# Fitting a nanobody to a charged patch on an Xcc1710-like domain

A surface that mixes opposite charges with exposed backbone is awkward to bind. A side chain that suits one charge may sit beside another that repels it, and buried polar groups need partners to replace the water they lose. The site on this Xcc1710-like domain-containing protein from Pseudomonadota posed that problem, with aspartates and arginines in loops beside partly nonpolar stretches of helix.

Target sequence: MSPRMDNEPTTNMIREFSRSRVMIGSRSFDTSFIVTPDTVISPWLRKNRQTLSSSDLLPLLALDVDILLVGTGPTQEIPNPSVYRAFVDQGISIEFMDSVAACRTYNILAGEQRRVGAGITLPVE

Starting nanobody: QLQLVESGGGLVQAGGSMRLSCAASRNIASFRVGWHRQAPGKQRELVAKIYRDEPNNADSVKGRFTISRDNTKNTVYLQMNSLKVEDTAVYYCAADDSPRLPRYWGQGTQVTVSS

In silico complex, binder last:
């Protein structure tokens, strides 16, 4: 029989990411978002931000993931380790990279059925 | 190579308490362990997790559920207080020691909260 029913959720994949717009399935996002293979949360961040804080990352800590990718916009911005200490304490691998790299890496890992999540800030490029 | 067996589920009235146990077939002190639940017609969701001695709970159960471990018994517990009808689900224990290795799952235990 089919391993998937008609109402079974499809794996969330990031289809397009150009300018300040990202597509996941048929949904369009023009603000920051969080994605996992079965969940999309938008908006993630309420305000324009230059640097991510520990409180900004709290929604990501509750995800059921082994690997967490954080897209920091057009350029990679790695925060002080104190910002993501809670993830280390939970045994979660967390990586910071530019948002294009995060989107592409997320798709690869999700396509491999890894327990991956991504928090993506805009603009992507 | 790792077996997980849940126990402690059953029928309980809303407002009541229940403790679930997850017994492991070997030492799991270095494992990430979580309790997940799946209500009828819903996706399985993580409700609580623990790594070493650092617990973390889903928002929906914060203040009501407590995950803990006893490494001398290779057992992880979920203490559930102030139970609500929406907590009705099959509860699963899950554990892994590396993000690159498969997660081990128990068979699940039914929790039914009646109004």
């Amino acid at each position: 029989m089919s391993p998937r029913m008609d109402n079974e959720p499809t794996t969330n994949m990031i289809r397009e990411f150009s300018r300040s717009r990202v597509m996941i399935g048929s949904r369009s996002f023009d603000t920051s978002f969080i994605v996992t293979p079965d969940t999309v949360i938008s908006p993630w961040l309420r305000k324009n931000r230059q640097t991510l804080s520990s409180s900004d990352l709290l929604p990501l800590l509750a995800l059921d993931v082994d690997i967490l990718l954080v897209g920091t916009g057009p350029t990679q911005e790695i925060p002080n380790p104190s910002v993501y200490r809670a993830f280390v304490d939970q045994g979660i691998s967390i990586e910071f990279m530019d948002s294009v790299a995060a989107c592409r890496t997320y798709n690869i890992l999700a396509g491999e059925q890894r327990r991956v999540g991504a928090g993506i800030t805009l603009p992507v490029e | 190579q790792l077996q997980l067996v849940e126990s402690g589920g059953g029928l309980v009235q809303a407002g009541g308490s229940m403790r679930l146990s997850c017994a492991a077939s070997r030492n799991i002190a270095s494992f990430r362990v979580g309790w997940h639940r799946q209500a009828p017609g819903k996706q399985r969701e993580l409700v609580a997790k623990i790594y070493r001695d650092e617990p973390n709970n889903a928002d929906s159960v914060k203040g009501r559920f407590t995950i803990s471990r006893d490494n001398t018994k290779n057992t992880v517990y979920l203490q559930m207080n102030s139970l609500k009808v929406e907590d009705t689900a099959v509860y699963y224990c899950a554990a892994d020691d590396s993000p690159r290795l498969p997660r081990y799952w128990g068979q699940g235990t039914q929790v039914t909260v009646s109004s």

All structures and outcomes here came from computational prediction, and none was measured. Residues are numbered sequentially along each chain, not by an antibody scheme.

The target site comprised Leu61 to Asp66, Val88 to Ile92, and the loop pair Arg114 and Arg115. Each round made one or two replacements in the template, the best binder up to that point.

## CDR2 and the helix ends

The first round combined F31D in CDR1 with N56Y in CDR2, and the modelled interface was essentially unchanged. Neither residue at position 31 held a steady contact. Tyr56 extended the asparagine's packing from target Leu61 to Ala62, while binder Leu46 lost touch with target Asp64. The starting design remained the template.

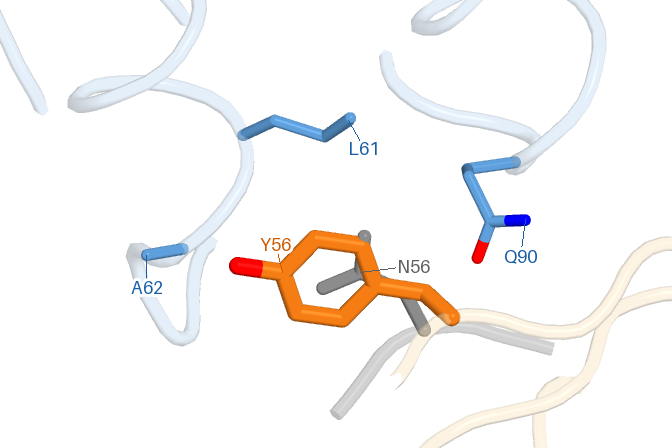
N56Y is shown beside target Leu61, Ala62 and Gln90, with the old side chain gray, the new one orange and the target residues blue. Here and below, any dashes link polar atoms that lie close in one sampled model; the text follows the consensus of the predictions, so the two can differ.

With Y51S, also in CDR2, the modelled interface deteriorated sharply. Tyr51 had rested against target Gln90 and Gly91, where a helix gives way to a loop, and the serine variant could not be placed reliably. Glycine leaves the backbone open to a flat ring, and serine was probably too small to cover it.

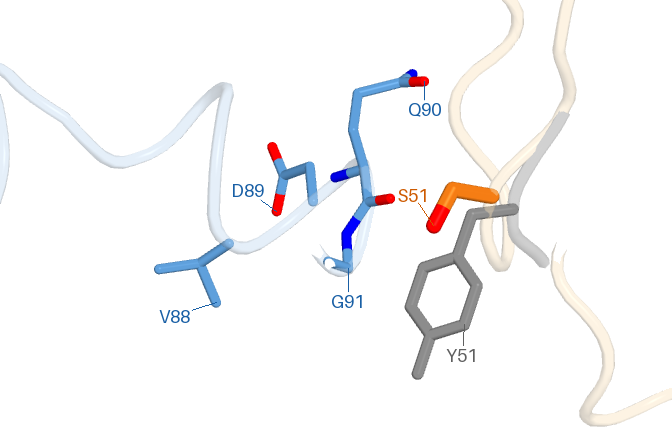
Y51S is laid onto the template's pose, next to target Val88, Asp89, Gln90 and Gly91.

Pairing E54T in CDR2 with S98L in CDR3 improved the modelled interface greatly. Thr54 kept the packing against target Asp89 and the backbone hydrogen bond to Gln90, without holding a negative charge beside the aspartate. Leu98 grazed target Asp66 and Gly91, where serine had made no steady contact.

Nearby, binder Arg32 gained a hydrogen bond to the target's Gln90 backbone, and binder Lys49 settled against the same residue. Binder Leu101 took over the packing on target Asp66 from Arg32 and Pro99. Relief of charge repulsion is a plausible explanation, though the two replacements were not separated. Both entered the template.

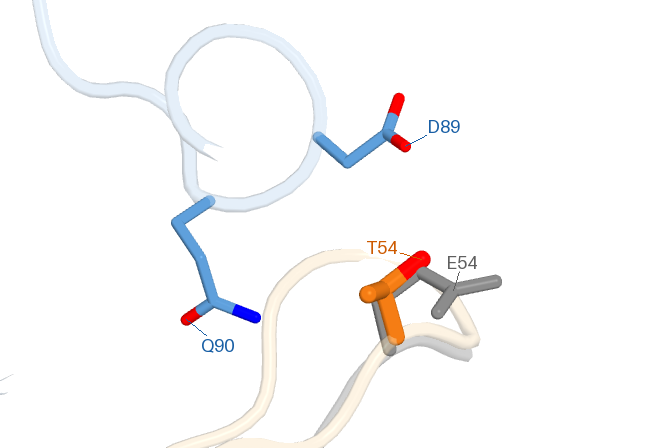
E54T is shown with target Asp89 and Gln90.

Y51T and N56W together made the modelled interface much worse. Thr51 touched target Gln90 and hydrogen-bonded to its backbone but left Gly91 uncovered, while Trp56 spanned target Leu61 and Ala62. Hydrogen bonds from binder Arg32 to the Gly91 backbone and from binder Lys49 to the target's Leu63 backbone disappeared. This round alone could not apportion the damage.

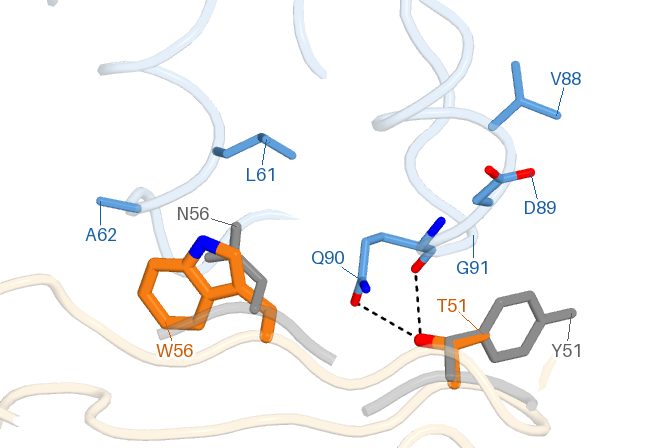
Y51T and N56W are shown among target Leu61, Ala62 and Val88 to Gly91.

N56Y by itself left the modelled interface about level. The ring again added target Ala62 to the Leu61 contact, apparently for little net benefit, and the template kept Asn56.

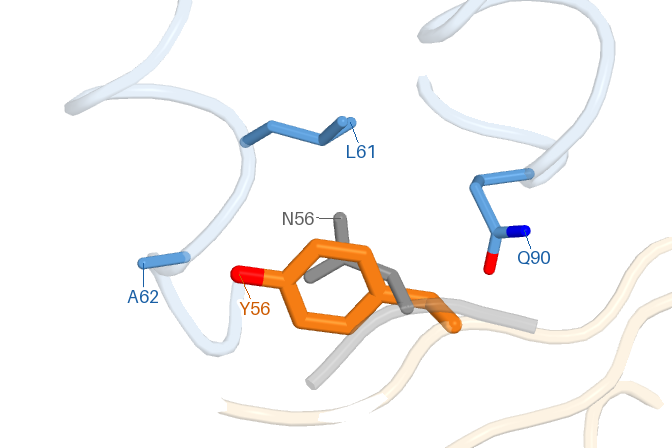
N56Y is shown near target Leu61, Ala62 and Gln90.

The CDR2 replacement K49Y brought a large deterioration in the modelled interface. Lys49 had hydrogen-bonded to the backbone of both target Leu61 and Leu63, as an ammonium group on a flexible chain can. Tyrosine kept the Leu61 bond and the Gln90 packing but missed Leu63. Binder Arg32 also lost its bonds to target Gln90 and Gly91, and binder Thr54 came away from Asp89, suggesting that the rigid ring disturbed the wider fit.

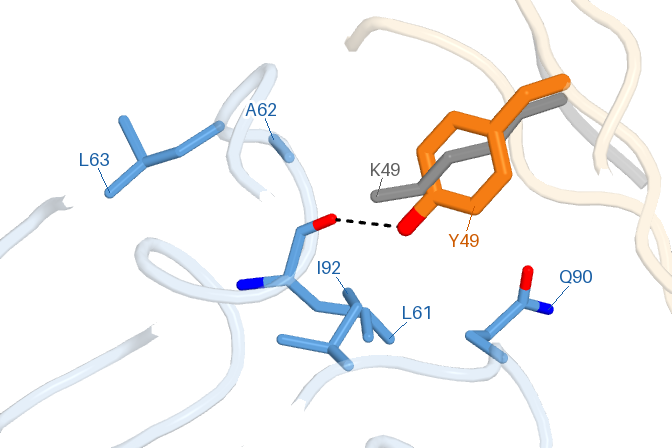
K49Y is shown with target Leu61, Ala62, Leu63, Gln90 and Ile92.

## The charged loops and the helical rim

After R103P in CDR3, the modelled interface deteriorated severely. Arg103 had formed a salt bridge with target Asp64 and lain against target Arg115 despite their like charges, as flat guanidinium groups often do. Proline removes the charge and constrains the backbone, and either could explain why no dependable pose emerged.

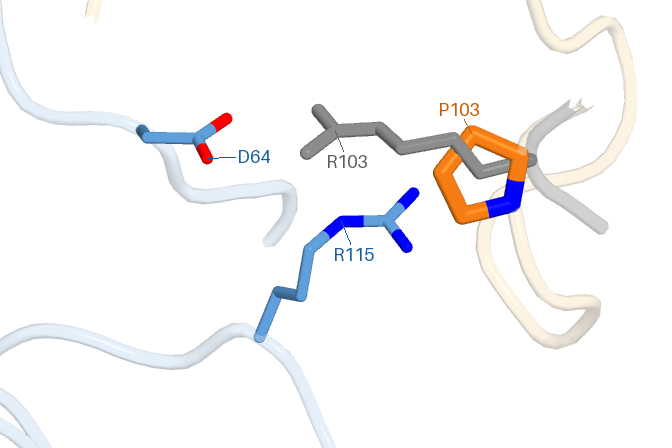
R103P is superimposed on the template's pose beside target Asp64 and Arg115.

T54R worsened the modelled interface. Arginine kept the threonine's contacts and even added a salt bridge to target Asp89, but neighbouring binder Pro55 lost its backbone hydrogen bond to target Gln90. The ion pair may have been too little compensation for that loss and for ordering a long side chain.

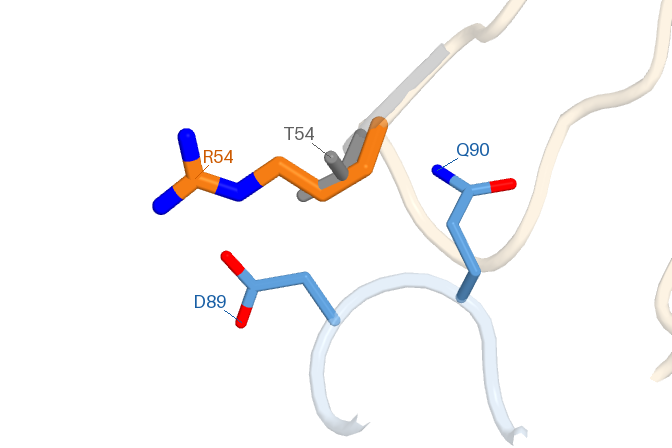
T54R is shown against target Asp89 and Gln90.

The modelled interface improved when CDR3 received L101N and P102A. Leu101 had leaned on target Asp66, whereas Asn101 lay against Arg114. Ala102 brushed target Arg115, where proline had made no lasting contact. A polar residue may suit these charged surroundings better, or removing proline may have relaxed the loop. The pair was carried forward, with neither singled out.

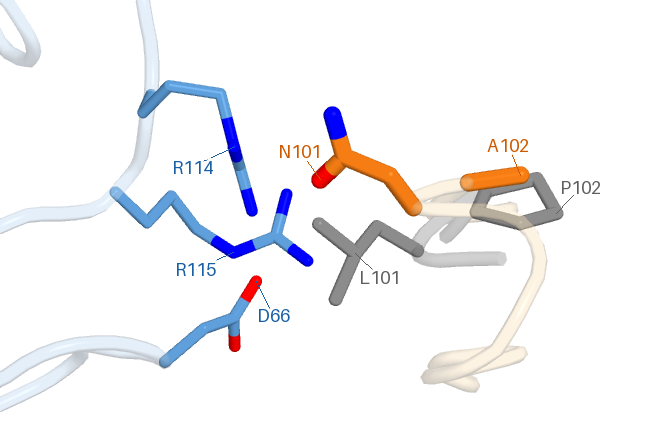
L101N and P102A are shown with target Asp66, Arg114 and Arg115.

N56L made no appreciable difference to the modelled interface and was not kept. Leucine reached target Ala62 and Gln90 as well as Leu61, and binder Arg32 gained a hydrogen bond to the target's Val65 backbone. Loss of the backbone bond between binder Pro55 and Gln90 may have offset these additions.

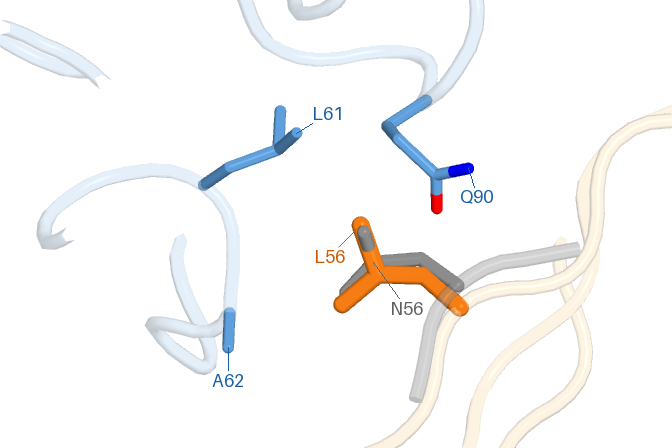
N56L is shown beside target Leu61, Ala62 and Gln90.

A round combining T54Y with D96S in CDR3 saw the modelled interface deteriorate. Tyr54 made the same contacts as threonine. Ser96 removed a negative charge near target Asp66 but gave up the salt bridge to Arg115, which it scarcely reached. Binder Arg32 moved away from Arg115 and traded its bond to the target backbone at Gly91 for one at Val65, and binder Pro55 lost its Gln90 bond. The missing salt bridge is a reasonable suspect, but the bulk of tyrosine cannot be excluded.

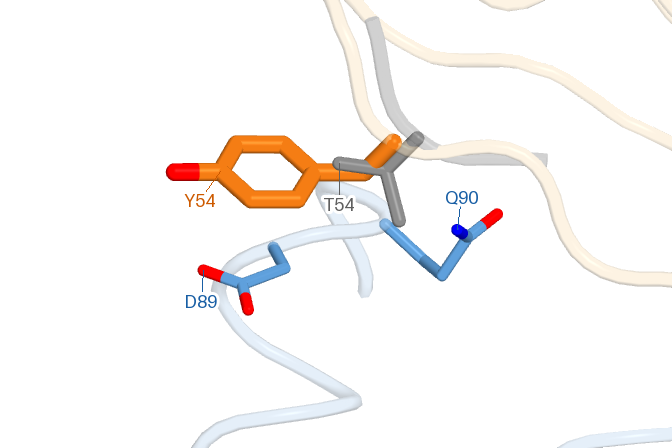
T54Y is shown next to target Asp89 and Gln90.

## The surface between target Leu61 and Gln90

K49T with Y51Q caused a steep deterioration of the modelled interface. Thr49 hydrogen-bonded to target Gln90 instead of the Leu61 and Leu63 backbone, and Gln51 touched Gln90 but not Gly91. The nanobody shifted, losing the bonds from its Arg32 to Gly91 and its Pro55 to Gln90. The lysine and tyrosine together seem to have helped set its position.

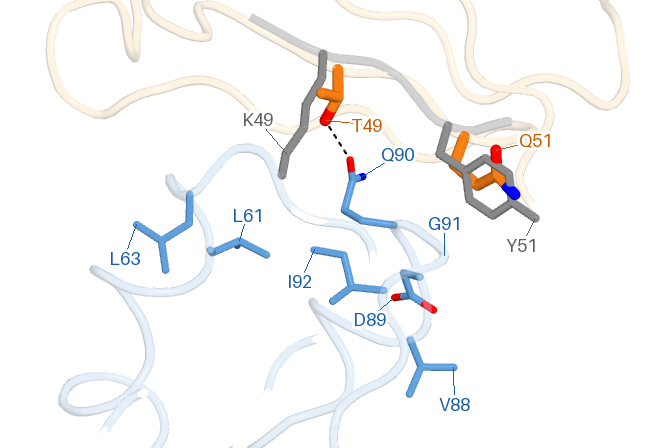
Y51Q and K49T are shown with target Leu61, Leu63 and Val88 to Ile92.

On its own, N56W improved the modelled interface and joined the template. The indole covered target Leu61 and Ala62, where asparagine had touched only Leu61. Tyrosine and leucine had also reached both, so the contacts alone do not explain the advantage, though the broader ring may have buried more surface.

Binder Arg32 and Lys49 lost their respective bonds to target Gly91 and Leu63, just as when N56W accompanied Y51T. Since those losses were tolerable here, Y51T was the likelier cause of that earlier decline, although the templates differed in CDR3.

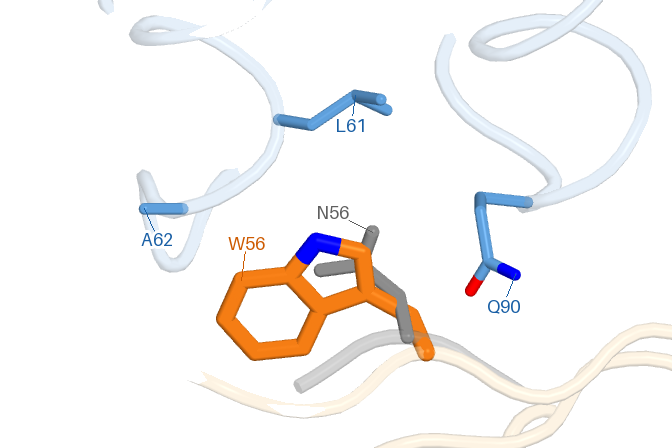
N56W is shown against target Leu61, Ala62 and Gln90.

## Around the target's aspartates

Under T54V and R103V, the modelled interface deteriorated drastically, and no reliable pose was found. Valine is close to threonine in shape, but it cannot replace the salt bridge from binder Arg103 to target Asp64. Given the proline result, position 103 was the more probable cause.

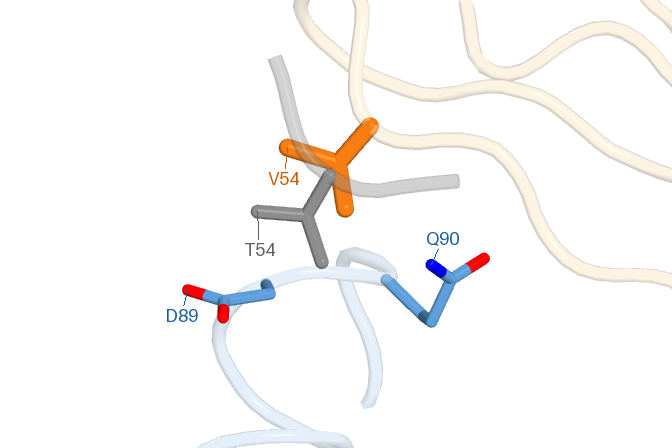
T54V is shown with target Asp89 and Gln90.

N101K plus R103E also left the modelled interface far poorer. Lys101 exchanged packing on target Arg114 for a like-charge approach to it. Glu103 lost the bridge to target Asp64 and only skimmed Arg115, forming no salt bridge in return. Both replacements looked electrostatically unfavorable.

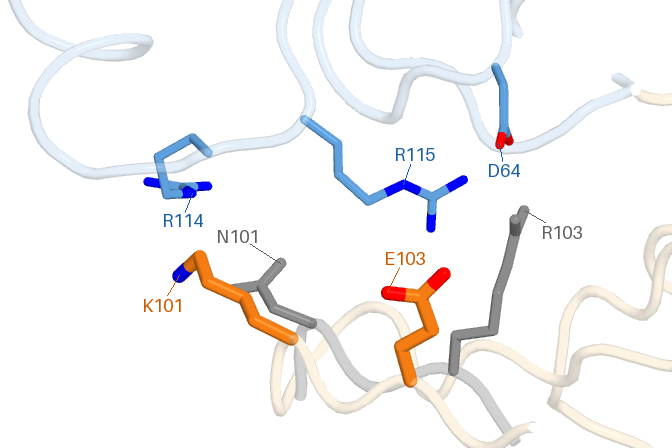
R103E and N101K are shown near target Asp64, Arg114 and Arg115.

With T54S and A102L, the modelled interface held steady, and the template stayed as it was. Serine preserved the packing on target Asp89 and the backbone bond to Gln90, suggesting that threonine's methyl group was dispensable. Leu102 made only glancing contact with target Arg115, while the alanine in this template had no steady partner.

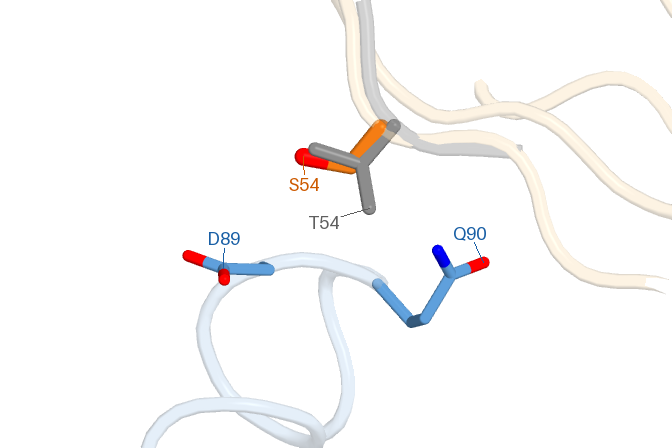
T54S is shown beside target Asp89 and Gln90.

R32F in CDR1 produced a major deterioration in the modelled interface. Arg32, although close to target Arg115, had supplied a salt bridge to Asp66 and a hydrogen bond to the Gln90 backbone. A phenyl ring can make neither, which probably explains why the variant had no well-defined placement.

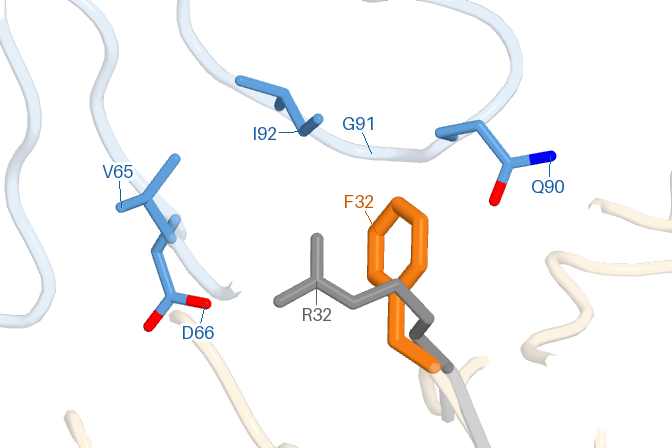
R32F is laid onto the template's pose among target Val65, Asp66, Gln90, Gly91 and Ile92.

When K49Q was combined with R103D, the modelled interface deteriorated heavily, leaving no trustworthy pose to inspect. Glutamine removed the charged group that had bonded to the target's Leu61 backbone, and aspartate would have put an acid where arginine had paired with target Asp64. Either could have contributed.

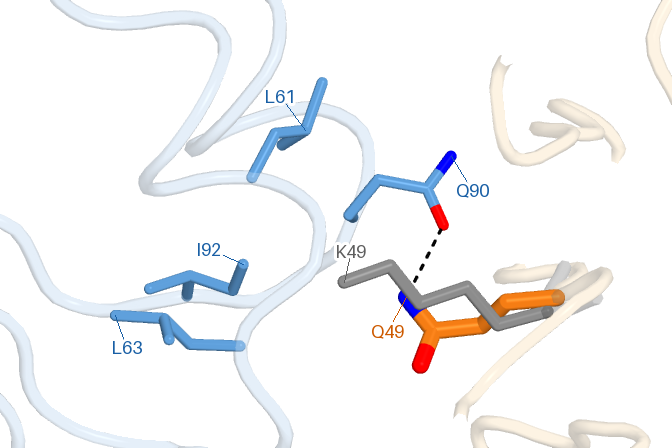
K49Q is shown with target Leu61, Leu63, Gln90 and Ile92.

## The whole interface

The highest-ranked design carried E54T, N56W, S98L, L101N and P102A. Its modelled interface was greatly improved over the start and was predicted with confidence.

Final nanobody: QLQLVESGGGLVQAGGSMRLSCAASRNIASFRVGWHRQAPGKQRELVAKIYRDTPWNADSVKGRFTISRDNTKNTVYLQMNSLKVEDTAVYYCAADDLPRNARYWGQGTQVTVSS

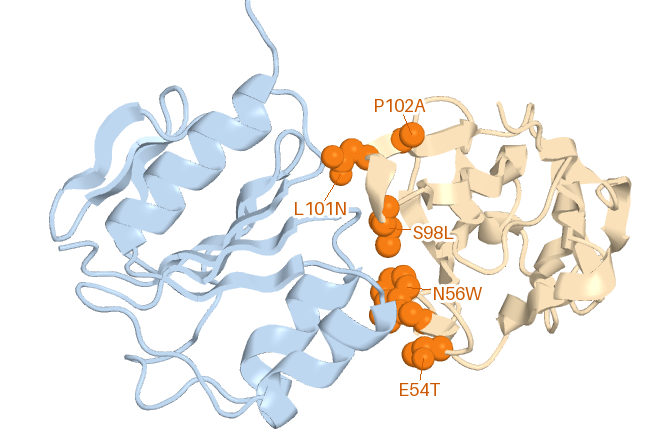
The final complex is shown with the target pale blue, the binder pale orange and the side chains that differ from the start as orange spheres.

The predictions favored a binder that met target Asp66 with Arg32 and target Asp64 with Arg103, offered Lys49 to the target's Leu61 backbone, and laid Tyr51 across Gln90 and Gly91. Every variant that altered one of these four binder residues fared far worse, and each was replaced alone at least once. Binder Asp96, paired with target Arg115, also seemed worth keeping, on less direct evidence.

Around that core, the models preferred tryptophan at binder position 56, over target Leu61 and Ala62, and a small, neutral, polar residue at 54, beside target Asp89. Binder Leu98 against Gly91, Asn101 against Arg114, and Ala102 were favored too, though only as parts of pairs. The predictions argued against shrinking position 51, placing a long charged side chain at 54, or removing the positive charge at 32, 49 or 103.